The target was a DUF1654 domain-containing protein from Salinicola, or possibly one domain of it. The binding site ran across its helices and took in neighbouring loops and the N-terminal tail.

Target sequence: MAKPRKPSSYELLAERVRHQITGANNRGATHVRLERFDTESPADWDRLLEEFETVDYVTVTRTADGEALVSWNPVEAEASM

The starting design was a 91-residue minibinder: SEEEAEKMVKFMRENLEKILKEFPSLSESDRRFLREIVGRLIPIIRRRIVEKGEEFDYEGVRDFIRKQVETVATSKGGRPIVWASVLSLEN

Co-folded model of the target and the binder:
Amino acid sequence: MAKPRKPSSYELLAERVRHQITGANNRGATHVRLERFDTESPADWDRLLEEFETVDYVTVTRTADGEALVSWNPVEAEASM
Amino acid sequence: SEEEAEKMVKFMRENLEKILKEFPSLSESDRRFLREIVGRLIPIIRRRIVEKGEEFDYEGVRDFIRKQVETVATSKGGRPIVWASVLSLEN
């Protein structure tokens, strides 16, 4: 599909988060706790979380600076609409 | 080129609708989510073709879209996985 190229810091963050969500989902979880690494931009982090906050049926709870809980429980997500 | 990008965009929209028909078990809210996802993917790919000169294989793009539809259709956590996948393609 896409040709490989050097990814941006935002792309690397998004890919790391994708891996964490996928792993949690494969374990049967309905949520995952995410932490921003020291090497990751606070601006990229906020941008990524804002994108998830716009998605119906996904809930983001910002638990601390650089920490968030992302949930995809259909019942909980539908309730928060 | 812009012409190449427009052809790709048309291909993506048409193939999304064809692929959605292959998954009759999808709820209407899942179909709406998947249309939104492709709507977000389109400007990303358009920019990469037009501004960055990247080449995208039509079959590869269709396979990517099909994988996202399958992920939503078969997994409780499919929506955030698919969203993150599209965001990881953003510049």
């Amino acid at each position: 599909m896409a040709k490989p190229r050097k990814p941006s810091s935002y792309e690397l963050l998004a890919e790391r988060v994708r891996h964490q969500i996928t792993g949690a989902n494969n374990r049967g979880a309905t949520h995952v706790r995410l932490e921003r690494f020291d090497t990751e931009s606070p601006a990229d982090w906020d941008r990524l979380l804002e994108e998830f906050e716009t998605v119906d049926y996904v809930t983001v709870t910002r638990t601390a600076d650089g920490e968030a809980l992302v949930s995809w429980n259909p019942v909980e997500a539908e309730a928060s609409m | 080129s812009e012409e190449e990008a427009e052809k790709m965009v048309k291909f993506m929209r048409e193939n999304l609708e064809k692929i959605l028909k292959e998954f009759p078990s999808l709820s209407e809210s899942d179909r709406r989510f998947l249309r939104e996802i492709v709507g977000r993917l389109i400007p990303i790919i358009r920019r990469r073709i037009v501004e960055k000169g990247e080449e995208f294989d039509y079959e590869g793009v269709r396979d990517f879209i099909r994988k996202q539809v399958e992920t939503v259709a078969t997994s409780k956590g499919g929506r955030p996985i698919v969203w993150a996948s599209v965001l990881s393609l953003e510049n």

The binder's fourth helix lay against target residues including I21, E51 and F52, while its second and third helices reached the tail and the region around target V55. All structures and binding effects described here were computed, and none was measured. Each design was made from the best one so far, called the baseline, and compared with it. Changed positions always belong to the binder.

## Design 1: position 90

The first change was E to M at position 90, in the binder's final loop, where the glutamate formed a salt bridge with target R47. The design ranked lower. Methionine only grazed target S8, Y10, E11, R47 and E51. Elsewhere, binder R40 gained a hydrogen bond to target T54 and binder L87 reached target F52, while binder I81 left target I21. Loose contact from a neutral side chain was probably a poor substitute for the charge pair.

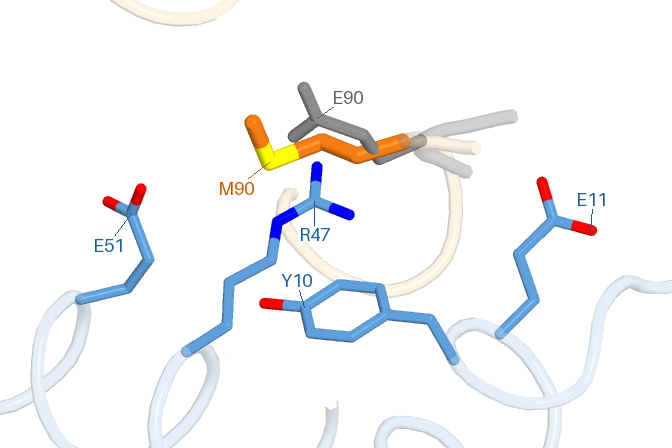
E to M at position 90 near target Y10, E11, R47 and E51, with the old side chain in gray, the new one in orange and target residues in blue. Dashes in these pictures mark polar contacts in a single prediction; only those that persist from model to model count as bonds in the text.

## Design 2: position 60

In the third helix, G to E at position 60 replaced a glycine that just brushed target M1. Predicted binding was essentially unchanged. The glutamate found no lasting partner on the target, which suggests there was room for a side chain but little to gain. Glycine stayed.

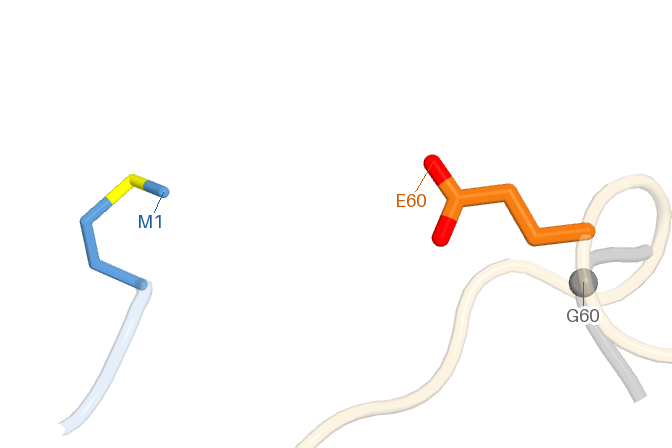
G to E at position 60, with target M1.

## Design 3: position 80

P to E at position 80 changed a proline in the fourth helix that sat against target I21, V58 and W72. The modelled interface deteriorated sharply, and no reliable binding arrangement emerged. Those target residues form a hydrophobic patch, which likely suited the compact proline ring much better than a carboxylate that is costly to take out of water.

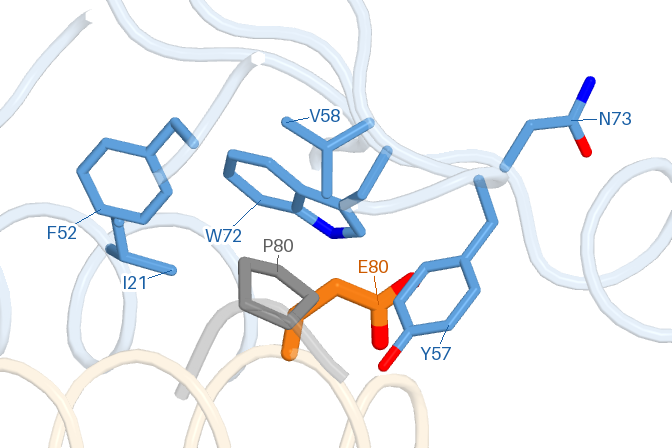
P to E at position 80, with target I21, F52, Y57, V58 and W72.

## Design 4: position 40

Next came R to Y at position 40, in the second helix, where arginine paired with target E51. Predicted affinity was lower. Tyrosine made only glancing contact with E51, and its neutral ring presumably could not replace the attraction of a positive charge.

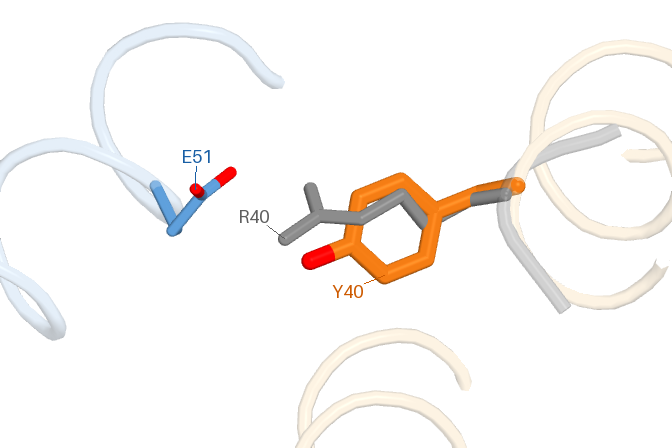
R to Y at position 40, with target E51.

## Design 5: position 40

The same salt-bridging arginine was changed again, with R to I at position 40. This design also ranked below the baseline. Isoleucine had no consistent target contact, although binder R79 picked up packing against target V55. Since both aromatic and aliphatic replacements fell short, the charge pair with target E51 was probably what mattered.

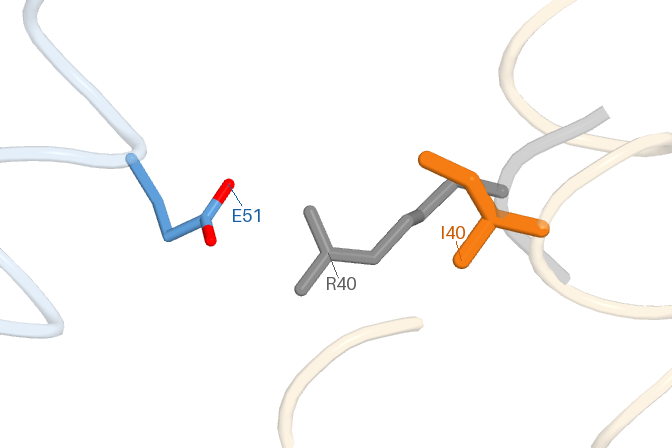
R to I at position 40, with target E51.

## Design 6: position 87

L to R at position 87 replaced a leucine in the fourth helix that rested on target L48 and E51. Predicted binding was greatly reduced, and the binder could not be placed with confidence. The nearby E51 might seem to invite arginine, but the long, charged side chain probably fitted badly in the space beside L48.

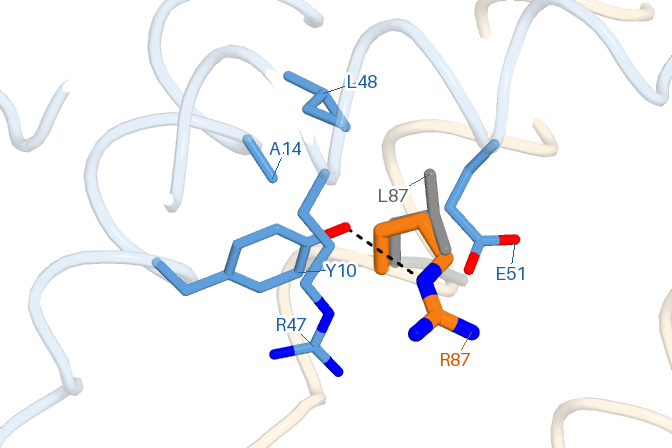
L to R at position 87, with target Y10, A14, R47, L48 and E51.

## Design 7: position 79

At the start of the fourth helix, arginine lay against target Y57, and the change was R to L at position 79. The design ranked far lower, with no dependable model of the complex. Arginine can lay its long chain and flat charged end along an aromatic ring, and the shorter leucine may have been unable to do the same job.

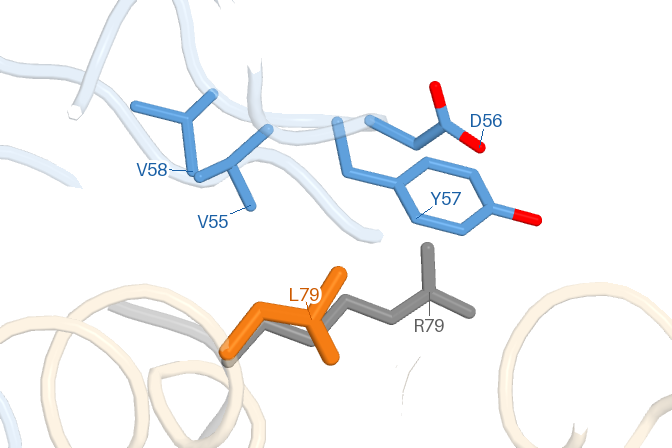
R to L at position 79, with target V55, D56, Y57 and V58.

## Design 8: position 77

G to M at position 77 added a side chain to a loop glycine whose backbone hydrogen-bonded to target N25. Predicted affinity was much lower, and the binder's placement became uncertain. Methionine may have crowded the target, or the loop may have needed a backbone conformation that only glycine adopts easily.

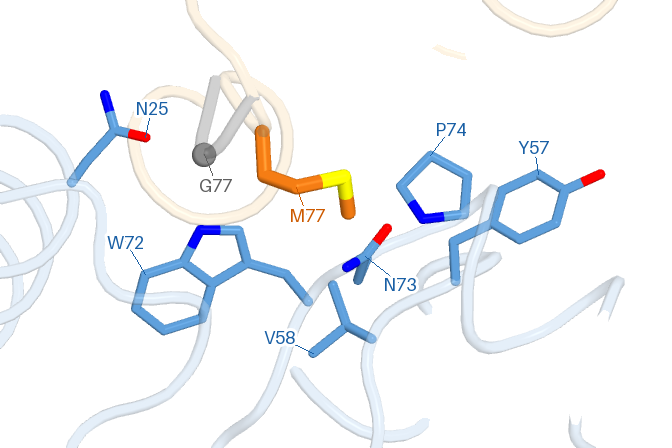
G to M at position 77, with target N25, Y57, V58 and W72.

## Design 9: position 32

R to K at position 32 altered a residue in the second helix that had no persistent contact with the target. The ranking stayed about level. Lysine made no lasting contact either, so little effect would be expected from a swap that kept the charge. Arginine was retained.

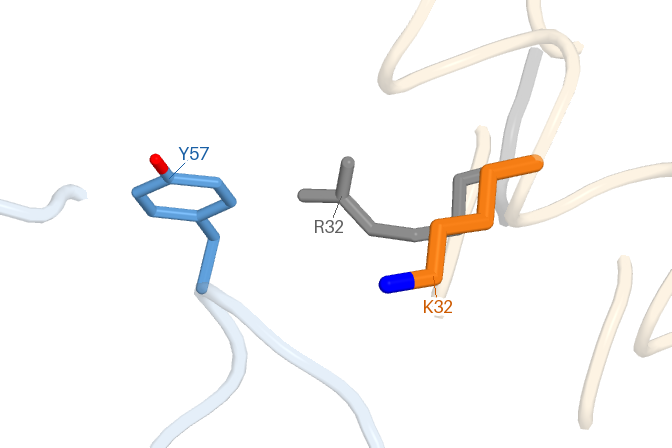
R to K at position 32, with target Y57.

## Design 10: position 87

With L to I at position 87, the leucine against target L48 and E51 became its isomer. Predicted binding was reduced, and no trustworthy pose was found. Isoleucine is similarly hydrophobic but branches closer to the backbone and is less favorable in a helix. That suggests this position depended on shape as well as hydrophobicity.

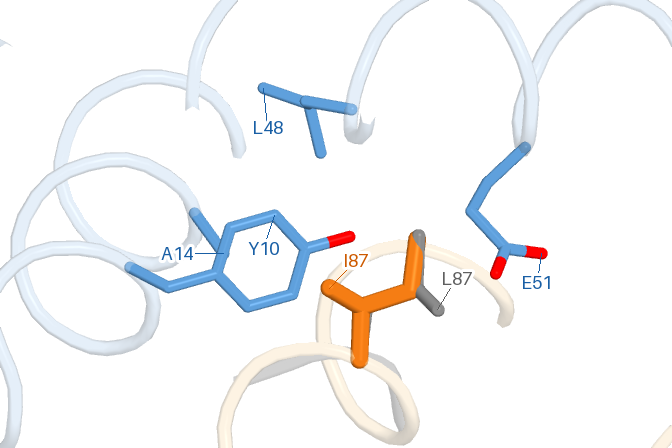
L to I at position 87, with target Y10, A14, L48 and E51.

## Design 11: position 56

F to N at position 56 changed a phenylalanine, in the loop between the second and third helices, that packed against target M1. The modelled interface improved greatly, and this design became the baseline.

Asparagine itself held no steady contact with the target. Instead, binder I45 now packed against target M1, binder R48 hydrogen-bonded to the backbone of target A2, and binder R79 reached target V55. Removing the bulky ring may have let the target's tail settle against the second helix, so the benefit was probably indirect.

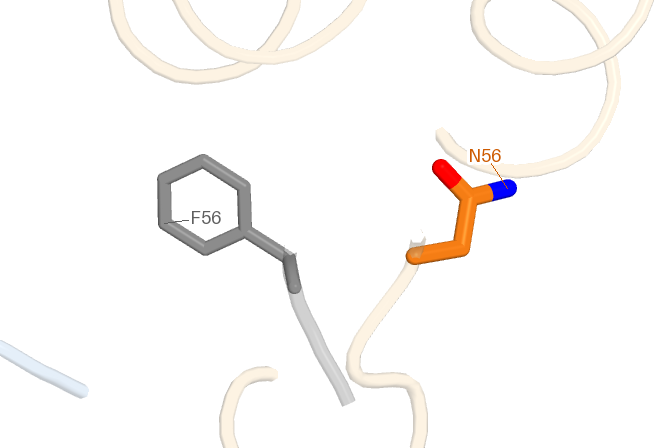
F to N at position 56, with the old binder laid onto the new pose and no target residue close enough to be drawn.

## Design 12: position 90

E to M at position 90 was repeated with N56 in place, again changing the glutamate paired with target R47. This time the design ranked far lower. Methionine merely skimmed target S8, Y10 and E11. Binder L87 gained contact with target F52, but binder P80 lost it, and the links from binder R48 to target A2 and from binder R79 to target V55 disappeared. A drop in both backgrounds supports the idea that the salt bridge helped hold the binder in position.

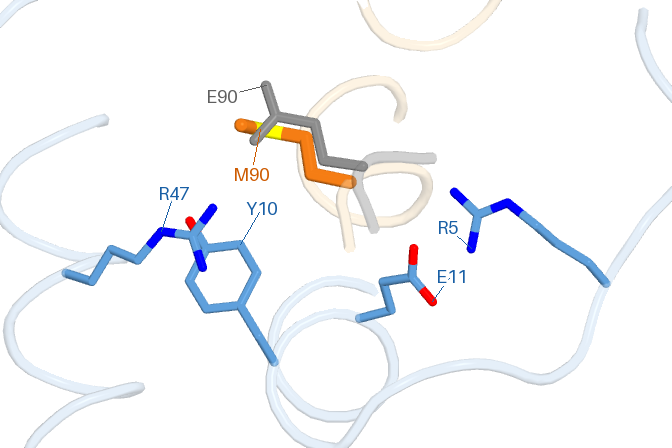
E to M at position 90, with target R5, Y10, E11 and R47.

## Design 13: position 83

W to H at position 83 replaced a tryptophan in the fourth helix that packed against target E51, F52 and V55 and hydrogen-bonded to the E51 backbone. Predicted affinity fell steeply.

Histidine touched the same residues but lacked the hydrogen bond, and the binder shifted. At the target's tail, binder I45 and F64 lost M1, and binder R48 lost A2. The smaller, more polar ring was probably a poor match for the hydrophobic surface around target F52.

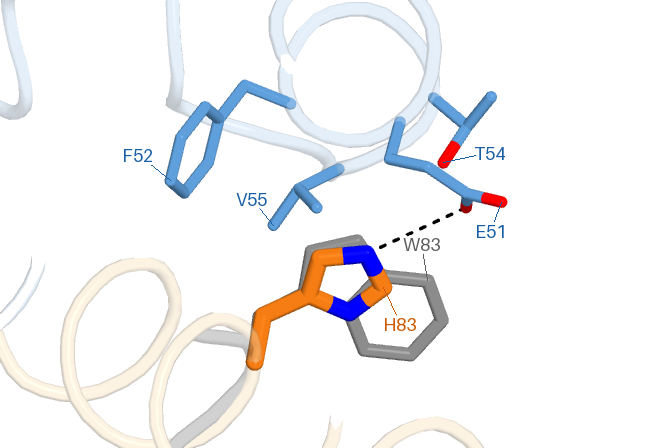
W to H at position 83, with target E51, F52, T54 and V55.

## Design 14: position 60

G to E at position 60 was tried on the baseline carrying N56, where glycine still made only faint contact with target M1. Predicted binding was about the same. Glutamate now packed against M1 and hydrogen-bonded to the backbone of target A2, so the added contacts did not explain the level result. The change was not carried forward.

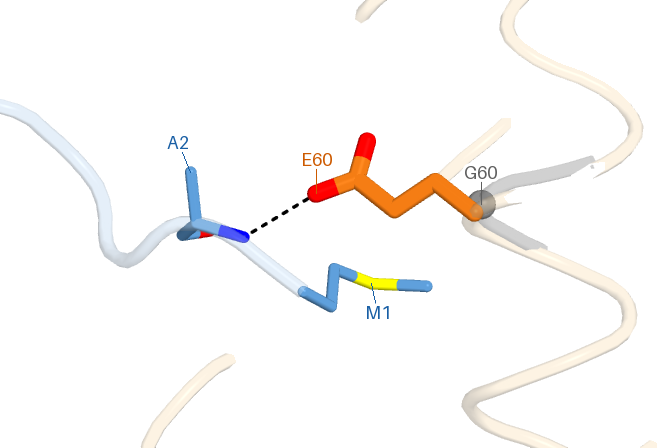
G to E at position 60, with target M1 and A2.

## Design 15: position 87

L to Y at position 87 changed the leucine that, in this baseline, packed against target E51. The modelled interface deteriorated severely, leaving no well-defined pose. The ring was probably too bulky for the space. Together with arginine and isoleucine, this pointed to a site closely matched to leucine's size and shape.

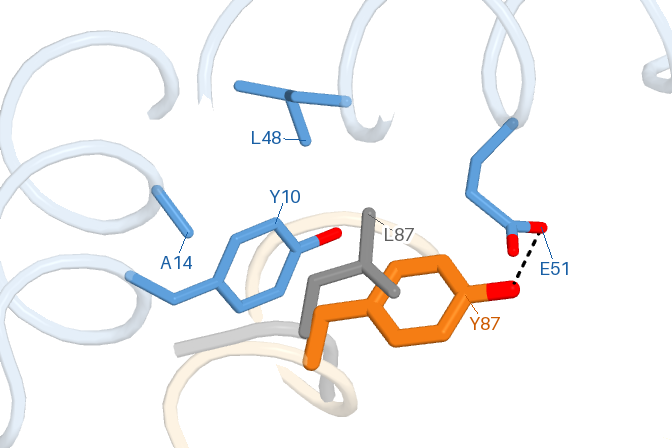
L to Y at position 87, with target Y10, A14, L48 and E51.

## Design 16: position 83

W to L at position 83 returned to the tryptophan that covered target E51, F52 and V55 and bonded to the E51 backbone. The design ranked far higher and became the baseline, carrying both N56 and L83.

Leucine kept the packing on E51 and F52 but gave up V55 and the hydrogen bond, while binder A84 lost contact with target F52. The contacts alone did not account for the gain. Histidine and leucine both lacked the hydrogen bond yet had opposite outcomes, so its loss was unlikely to be decisive. A compact, fully nonpolar side chain may simply have seated better against F52.

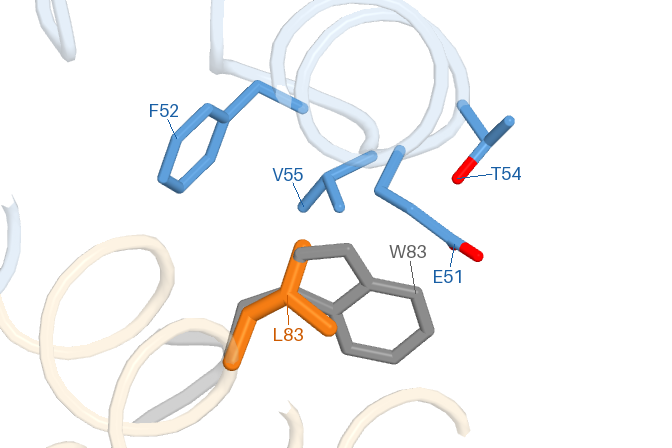
W to L at position 83, with target E51, F52, T54 and V55.

## Design 17: position 76

K to D at position 76 reversed the charge of a loop residue that lightly touched target N25 and W72. Predicted affinity was lower. The binder adopted a different pose, in which aspartate hydrogen-bonded to target S8 and pressed against target E11, bringing like charges together. That repulsion may have contributed, although the rearrangement made it hard to single out a cause. Lysine was kept.

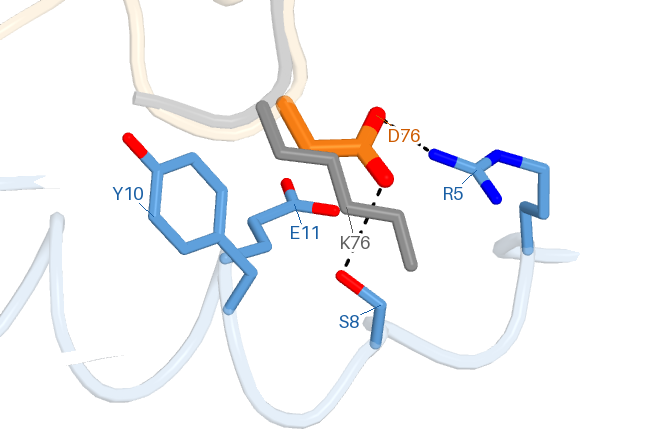
K to D at position 76, with the old binder laid onto the new pose and target R5, S8, Y10 and E11 drawn.

## What this target wants from a binder

The best overall was design 16, which combined F to N at position 56 with W to L at position 83. It ranked far above the start and had a confidently predicted interface.

Final sequence: SEEEAEKMVKFMRENLEKILKEFPSLSESDRRFLREIVGRLIPIIRRRIVEKGEENDYEGVRDFIRKQVETVATSKGGRPIVLASVLSLEN

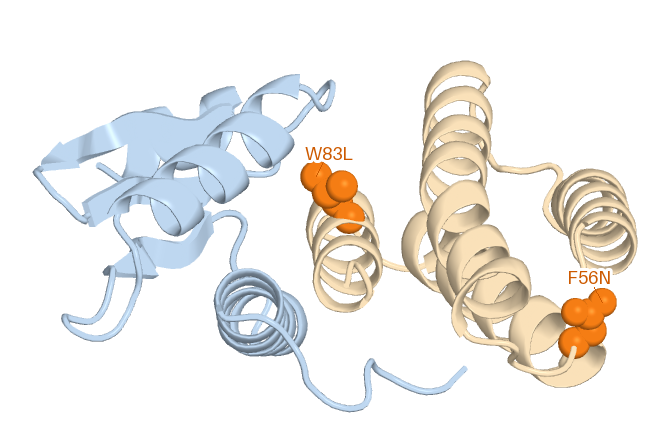
The whole final complex, with the target in pale blue, the binder in pale orange and the side chains changed at positions 56 and 83 as orange spheres.

The predictions favored a closely fitted fourth helix as the core of the interface. That meant proline at 80 against target I21, F52, V58 and W72, leucine at 83 against E51 and F52, and leucine at 87 against E51. Arginine at 79 lay along target V55 and Y57 and bonded to the D56 backbone, and glycine at 77 bonded to target N25. Binder I81, A84 and S88 extended this surface but were never varied.

Around that core, the predictions favored complementary charges, with arginine at 40 for target E51 and glutamate at 90 for target R47. They also preferred asparagine to phenylalanine at 56, apparently leaving the target's tail free to meet binder I45, R48 and F64. Positions 32 and 60 tolerated the changes tried without benefiting.

The predictions argued against removing either salt bridge, putting charged or polar side chains at 80 or 83, and departing from leucine at 87. Methionine at 77, leucine at 79 and aspartate at 76 were also disfavored. Fit appeared to matter more than added contact, since both retained changes replaced a large aromatic residue with a smaller one that touched less of the target.